A binder for this site on Universal stress protein A, from Chloroflexota, faces a mixed chemical problem. Greasy side chains lie among charged and polar ones, and glycine-rich loops leave stretches of backbone exposed. The binder has to cover the hydrocarbon without stranding a charge or a hydrogen-bonding group. All structures and changes in binding described here come from computation, and none from measurement.

The target sequence is: MFKRILVALDGSTHSQRSFEYAKDLTLKYSAQLVLIHAFGPIPRELGSPIIEQIEAHAVEEGRRIVEQAQAQLANMNLNVTTEILEGPAAEAILRTAETYTCDLIVLGSRGLGTFEGLLLGSVSNTVLQHAKIPVLIVK

The starting design, a 70-residue minibinder, is: MKKEKLYYGVEIELPENFEGEYYVNEDKDGEKYVVTDLYNKKTDLLFRFLFPENGSLKEIEKIDIEDFEQ

Modelled complex:
Amino acid sequence: MFKRILVALDGSTHSQRSFEYAKDLTLKYSAQLVLIHAFGPIPRELGSPIIEQIEAHAVEEGRRIVEQAQAQLANMNLNVTTEILEGPAAEAILRTAETYTCDLIVLGSRGLGTFEGLLLGSVSNTVLQHAKIPVLIVK
Amino acid sequence: MKKEKLYYGVEIELPENFEGEYYVNEDKDGEKYVVTDLYNKKTDLLFRFLFPENGSLKEIEKIDIEDFEQ
Repeated sequence: MFKRILVALDGSTHSQRSFEYAKDLTLKYSAQLVLIHAFGPIPRELGSPIIEQIEAHAVEEGRRIVEQAQAQLANMNLNVTTEILEGPAAEAILRTAETYTCDLIVLGSRGLGTFEGLLLGSVSNTVLQHAKIPVLIVK
Repeated sequence: MKKEKLYYGVEIELPENFEGEYYVNEDKDGEKYVVTDLYNKKTDLLFRFLFPENGSLKEIEKIDIEDFEQ
């Protein structure tokens, strides 16, 4: 059924749960897995050298998040692609799913620091509104 | 330029017109995260960063000071 599954990671336990579901589905369908981490965007008004320092840190931390997820996939003989992107997370997710011709998006219902009382975070709401493929929301 | 902590163990150099502080918060599922505020005294803009305690920068909010004055 699913041939290429995209999962979004933000380093939180919320995204760890969604990663577990994506991993299980990838194994069951013998699919390919796309891991994405989006950071920022970094507002230009911060100016130099703040922007450069924040960007360097964000890229390094994003690499750590993705590498930690890849380590959990070691010895599973899976085809895994990774992306670390700056930008609004929902846009990055949707664009990446199109670029890789994904047929399922997996993400958590809320990200880290989502406003209290919301059922869904802004990223998941935006992805649900605009995705042209199935979206699995993991609570 | 002055050195300020962005969050645990991370220092950045800030122009003198910025003030920064951070604090640890907890979401409804019990996961800890860091809120870092960088305030530019020259423009009255506040930038709010959210970091997982051990993760990457997730989101940066730009907040006009007008929203705080109300």

Every mutation is made in the binder, and each candidate is built on the running best and compared with it.

## Candidate 1: positions 12, 27 and 58

What do I12L, D27E and K58E do to affinity for the target? They leave predicted affinity about the same, so the starting design stays. The binder loses Ile12's contact with target Gln53, Asp27's hydrogen bond to target His14 and Lys58's salt bridge to target Asp10. It also settles into a different pose, which may explain why those losses cost so little.

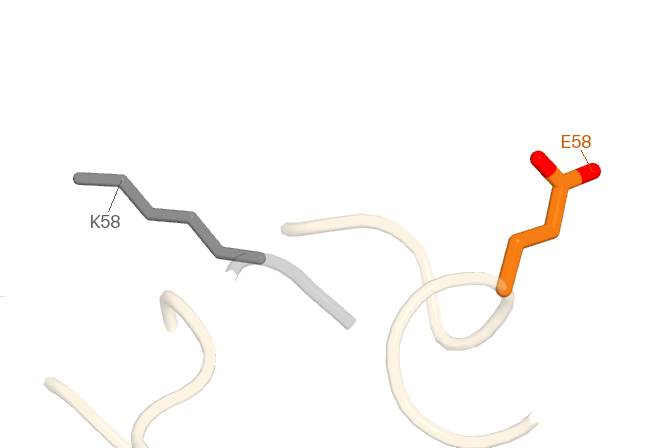
K58E, with the old binder laid onto the new pose and no target residue near enough to draw; close-ups show old side chains in gray, new ones in orange and target residues in blue. The close-ups each come from a single predicted structure, whose polar contacts are dashed; the discussion ignores those that don't recur across predictions.

## Candidate 2: position 14

Does the L14V candidate retain, exceed or fall short of the binding of the running best? It is predicted to exceed it, and L14V is carried forward. Valine meets target Ile50 just as leucine does. Elsewhere, binder Asn54 and Gly55 gain hydrogen bonds to target Gly11 and His57, so the shorter, strand-friendly side chain may let the binder seat better.

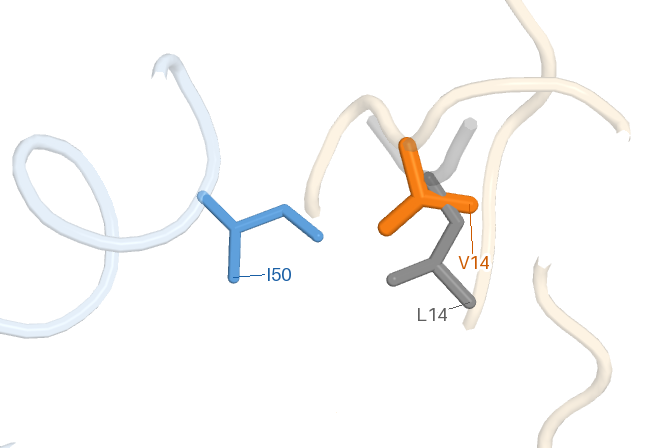
L14V beside target Ile50.

## Candidate 3: position 56

Should S56A be considered a downgrade? No, it is a predicted upgrade and joins the running best. In this binder loop, serine touches target Glu61 and Ile65, while alanine keeps only Ile65. A methyl group plausibly suits that greasy neighbour better than a hydroxyl does. Binder Leu6 also gains contact with target His57.

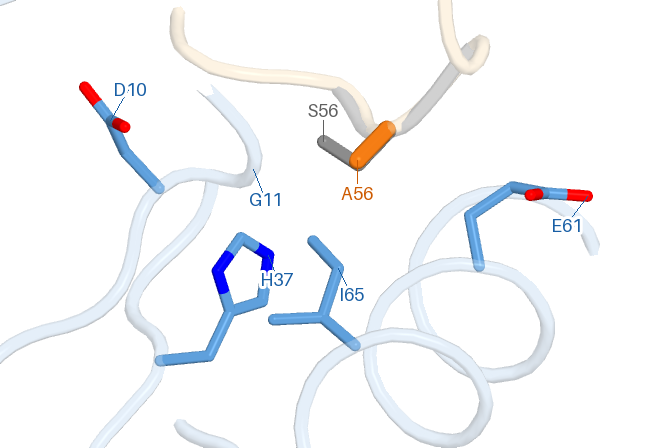
S56A with target Asp10, Gly11, His37, Glu61 and Ile65.

## Candidate 4: positions 25 and 60

With N25V and I60G, is the binder expected to keep, gain or lose binding? It is likely to lose a great deal, and no dependable complex emerges. Binder Asn25 has no lasting target contact, whereas Ile60, in the last strand, rests on target Ile42 and Pro43. Stripping away that hydrophobic side chain is a possible cause, though this pair cannot settle the matter.

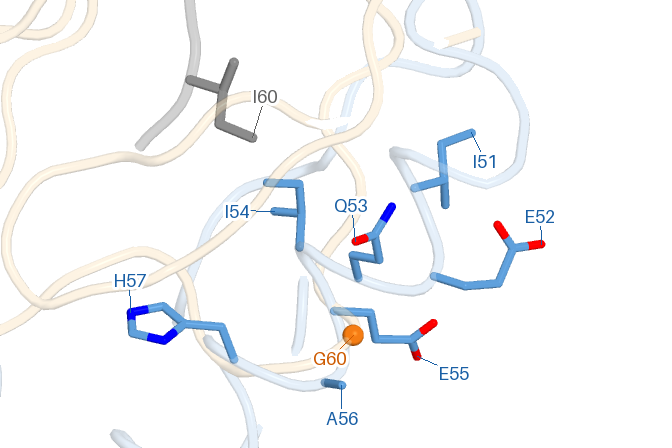
I60G, laid onto the earlier pose, with target residues Ile51 through His57.

## Candidate 5: positions 29, 38 and 62

Do D29R, L38W and K62H reduce affinity? Yes, predicted affinity falls, and they are dropped. Binder Asp29 pairs with target Arg110; arginine gains a hydrogen bond to target His14 but puts like charges together. Binder His62 touches target Pro43 and gives up lysine's salt bridge to target Glu45. Binder Trp38, like leucine, only grazes the target. The lost charge pairs are plausible culprits.

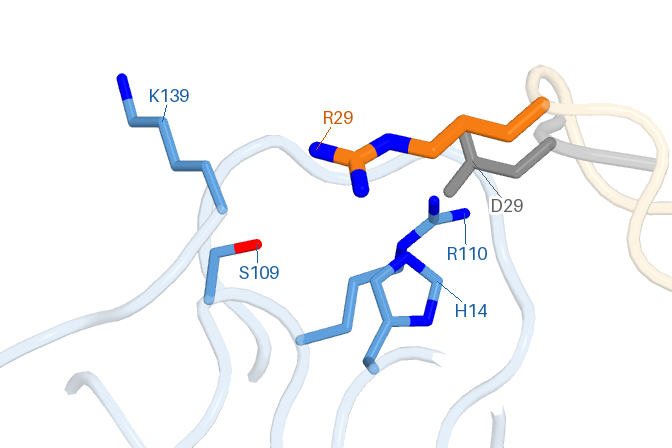
D29R with target His14, Ser109, Arg110 and Lys139.

## Candidate 6: positions 13 and 57

Are E13V and L57F favourable or unfavourable for binding? They are modelled as unfavourable, and neither is kept. Binder position 13 bonds to target Gln53 through its backbone, which valine preserves. Binder Phe57 extends leucine's contact with target Ala58 to Phe39, Gly40, Ile42 and Ile54, while binder Glu31 loses a hydrogen bond to target His14. Touching more of the target does not guarantee a better fit.

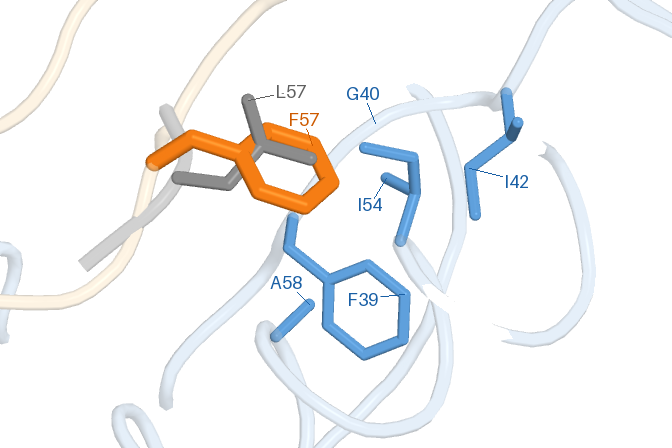
L57F with target Phe39, Gly40, Ile42, Ile54 and Ala58.

## Candidate 7: position 60

What does I60G alone do to affinity? It lowers predicted affinity sharply, leaving the binder's placement uncertain, and is set aside. This mutation is therefore enough to account for candidate 4. In the present design, the isoleucine's hold on target Ile42 and Pro43 appears important, and glycine may also loosen the strand.

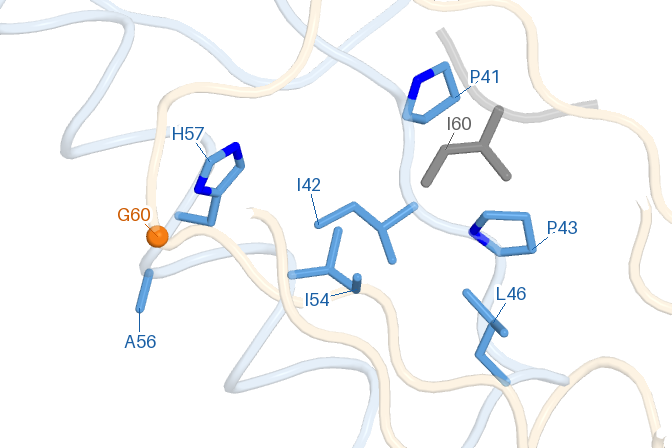
I60G, laid onto the earlier pose, with target Pro41, Ile42, Pro43, Leu46 and Ile54.

## Candidate 8: position 6

Does L6K match, exceed or fall short of the running best? It falls far short in predicted binding, with no reliable pose, and is discarded. Leu6, in the binder's first strand, lies against target Ile54 and His57. Lysine probably brings a charge into a spot where shedding its water is costly.

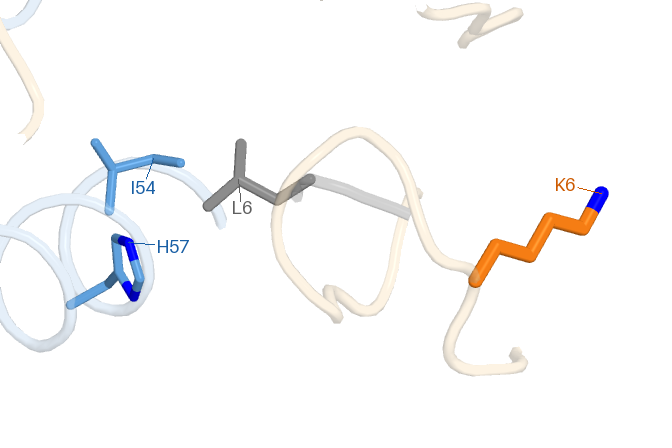
L6K, laid onto the earlier pose, with target Ile54 and His57.

## Candidate 9: positions 38 and 60

Is the candidate with L38Y and I60M a downgrade? Yes, a predicted downgrade, so the running best stands. Binder Tyr38 loses leucine's faint touch on target Leu46, while Met60 still covers target Ile42 and Pro43. Binder Glu31 and Lys58 lose hydrogen bonds to the backbone of target Thr13 and Gly40, respectively, which suggests a subtly shifted fit.

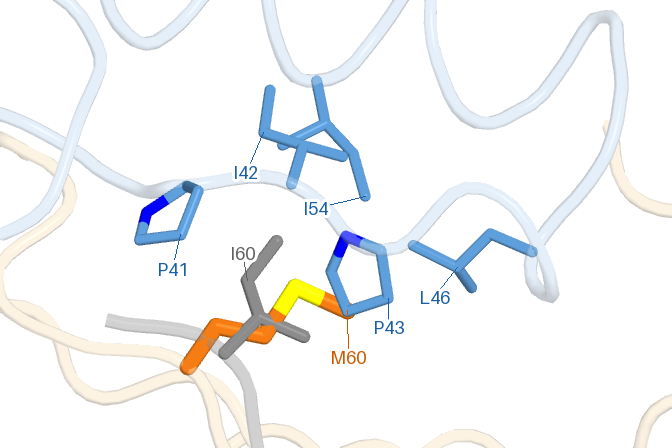
I60M with target Pro41, Ile42, Pro43, Leu46 and Ile54.

## Candidate 10: positions 28, 59 and 60

Should we expect K28E, E59D and I60F to keep, gain or lose binding? A heavy loss is expected, no trustworthy complex forms, and all are dropped. Beforehand, binder Lys28 touches target Glu116 near the like charge of Arg110, and binder Glu59 skims target Gly40. Phenylalanine may fit poorly where binder Ile60 meets target Ile42 and Pro43, but the effects cannot be separated.

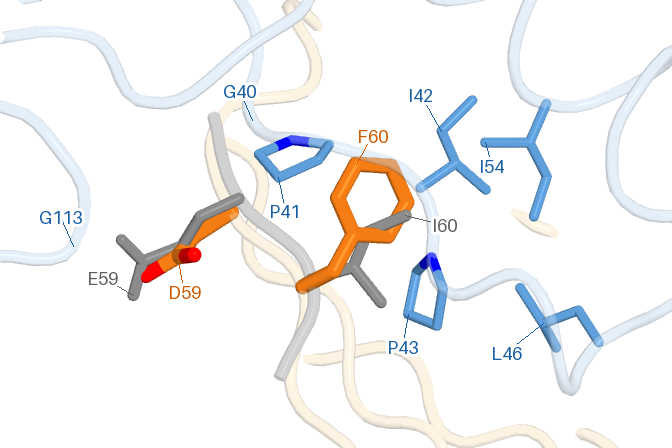
I60F and E59D with target Gly40 through Pro43, Leu46, Ile54 and Gly113.

## Candidate 11: positions 54, 58 and 60

Do N54S, K58L and I60G reduce affinity? No, predicted affinity rises, and all three are carried forward. Binder Ser54 touches target Gly11 without asparagine's hydrogen bond. Binder Leu58 lies against target Asp10, giving up lysine's bonds to the backbone of target Gly40 and Leu112. Binder Gly60 trades side-chain packing for a backbone hydrogen bond with target Pro41, and binder Tyr23 and Asn25 reach target Phe115.

The glycine that is so costly alone is thus acceptable in this company, perhaps because the neighbouring mutations let the strand lie differently.

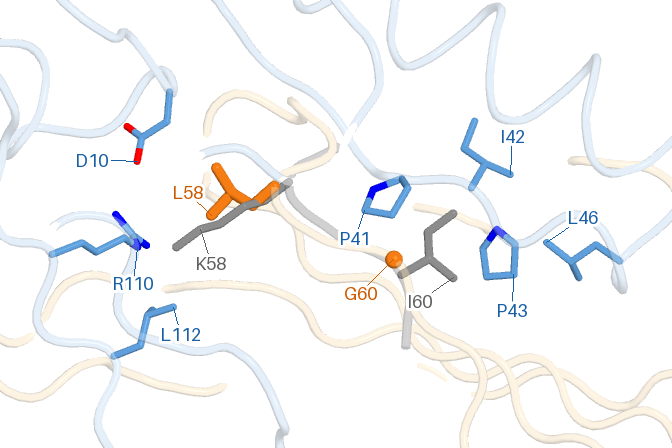
K58L and I60G with target Asp10, Pro41, Ile42, Pro43, Arg110 and Leu112.

## Candidate 12: positions 25 and 52

Are N25V and P52L favourable or unfavourable? The prediction is favourable, and both are kept. Binder Val25 preserves the contact with target Phe115, offering the ring a nonpolar partner. Binder Pro52 only brushes target Asp10 and Arg110, whereas leucine settles against Gly11 and Ser12. Binder Glu59 also gains a salt bridge to target Arg110. Either mutation could supply the benefit.

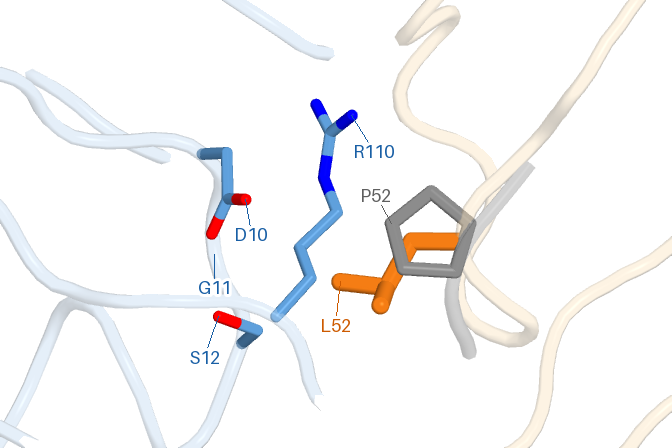
P52L with target Asp10, Gly11, Ser12 and Arg110.

## Candidate 13: positions 31, 47 and 63

What do E31D, F47H and I63W do to affinity? They lower it steeply in the prediction, no convincing pose remains, and none is kept. Binder Glu31 hydrogen-bonds to target Thr13, including its backbone, and aspartate may be too short for this. Histidine puts a polar ring where binder Phe47 covers target Pro43, Glu45 and Leu46. Binder Ile63 has no regular target contact to lose.

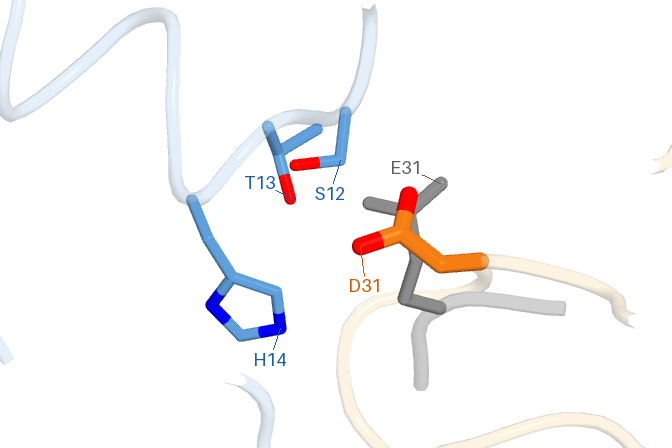
E31D, laid onto the earlier pose, with target Ser12, Thr13 and His14.

## Candidate 14: positions 13, 33 and 47

With E13N, Y33W and F47I, does binding match, exceed or fall short of the running best? It is computed to fall short, and the set is dropped. Binder Asn13 keeps the backbone bond to target Gln53, and Trp33 keeps tyrosine's contacts with target Arg110 and Leu112. Binder Ile47 holds target Pro43 and Leu46 but loses Glu45. These modest differences do not clearly explain the decline.

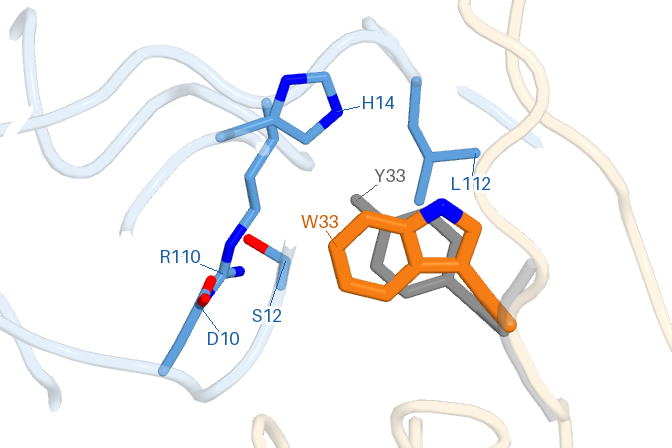
Y33W with target Asp10, Ser12, His14, Arg110 and Leu112.

## Candidate 15: positions 33, 61 and 63

Do Y33R, E61K and I63K amount to a downgrade? Yes, a predicted one, so the running best is unchanged. Binder Tyr33 lies against target Arg110 and Leu112, but arginine merely skims nearby Gly111, Gly113 and Thr114, possibly repelled by Arg110. Binder Asp27 also loses its hydrogen bonds to target His14 and Gly111. Binder positions 61 and 63 contribute little contact before or after.

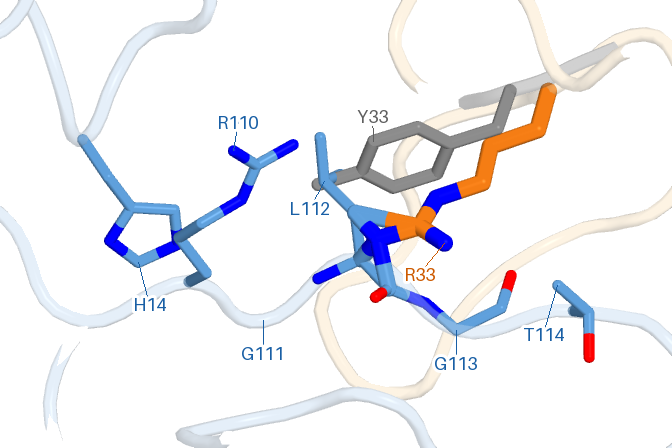
Y33R with target His14 and Arg110 through Thr114.

## Candidate 16: positions 31, 57 and 60

Are E31N, L57E and G60F expected to keep, gain or lose binding? They are likely to lose much of it and are discarded. Binder Asn31 still bonds to target Thr13, but no longer to its backbone. Binder Leu57 nestles against target Phe39, Ile42 and Ala58 and shares a backbone bond with Gly40; glutamate hardly engages them, as might be expected of a charge on a greasy patch. Binder Phe60 makes firmer contact than glycine with target Pro41 and Pro43, without rescuing the set.

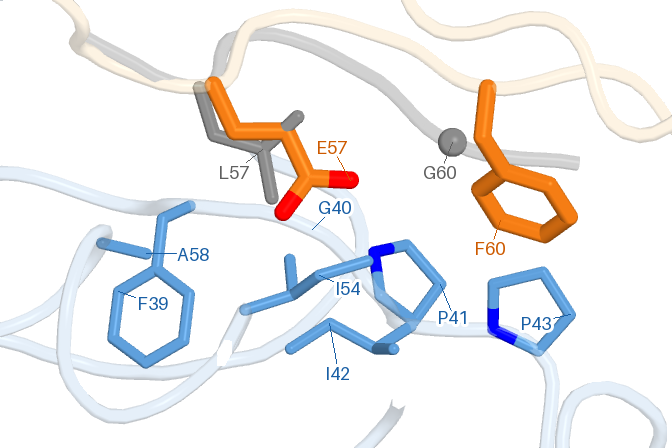
L57E and G60F with target Phe39 through Pro43, Ile54 and Ala58.

## Candidate 17: positions 10, 28 and 36

Do V10I, K28E and T36S reduce affinity? No, computed affinity increases, and all three are adopted. Binder Ile10 meets target His57 as valine does, Glu28 loosens lysine's contact with target Gly111, and position 36 stays off the interface. The contacts do not explain the gain, although a negative charge may suit the region around target Arg110.

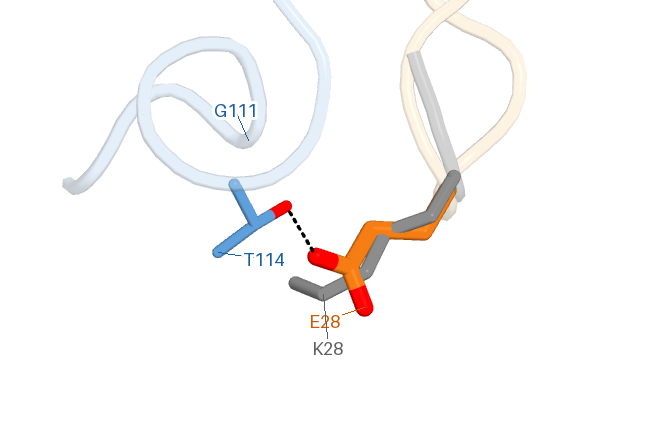
K28E with target Gly111 and Thr114.

## Candidate 18: position 6

Is L6F favourable or unfavourable? It is predicted to be unfavourable, so leucine stays. Phenylalanine still touches target Ile54, but binder Ile10 and Ile12 lose their contacts with target His57 and Ile54, respectively. Despite new contacts elsewhere, the larger ring may push these neighbours away.

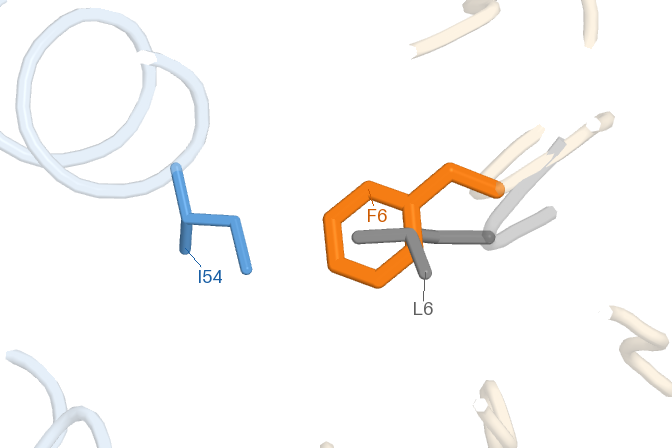
L6F beside target Ile54.

## What this target wants

The best design overall is candidate 17, whose predicted binding is far better than that of the start and whose modelled interface is confident. It carries V10I, L14V, N25V, K28E, T36S, P52L, N54S, S56A, K58L and I60G.

Its sequence is: MKKEKLYYGIEIEVPENFEGEYYVVEDEDGEKYVVSDLYNKKTDLLFRFLFLESGALLEGEKIDIEDFEQ

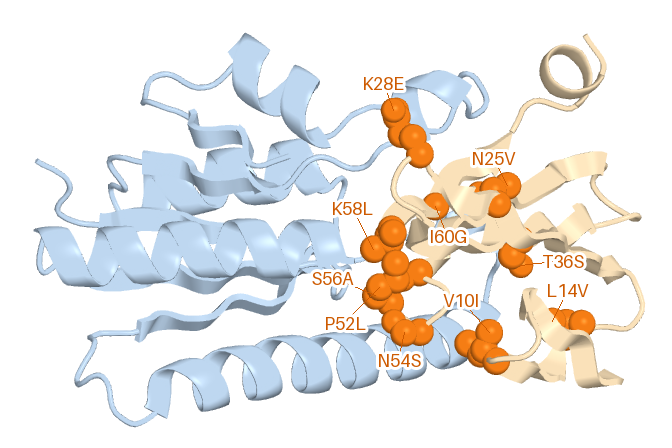
The whole final complex, with the target pale blue, the binder pale orange and side chains that differ from the start as orange spheres.

The predictions favor moderately sized aliphatic side chains along target Ile50, Gln53, Ile54 and His57, supplied by binder Leu6, Ile10, Ile12 and Val14. Binder Phe47 and Phe49 cover target Pro43 and Leu46, while binder Leu57 fits against target Ile42 and Ala58. A small alanine suits binder position 56. Around the target's loops, the favored design places Leu52 against target Gly11 and Ser12, Leu58 against target Asp10 and Arg110, and Tyr33 against target Leu112.

Among polar contacts, the predictions favor keeping binder Glu31 on target Thr13, binder Asp27 on target His14, and the salt bridges from binder Glu59 to target Arg110 and binder Lys62 to target Glu45. Most of this evidence comes from grouped mutations.

They disfavor lysine or phenylalanine at binder position 6 and, less certainly, phenylalanine or glutamate at 57 and added positive charge near target Arg110. Binder position 60 depends on its surroundings: isoleucine fares best until N54S and K58L arrive, and glycine is favored only in their company.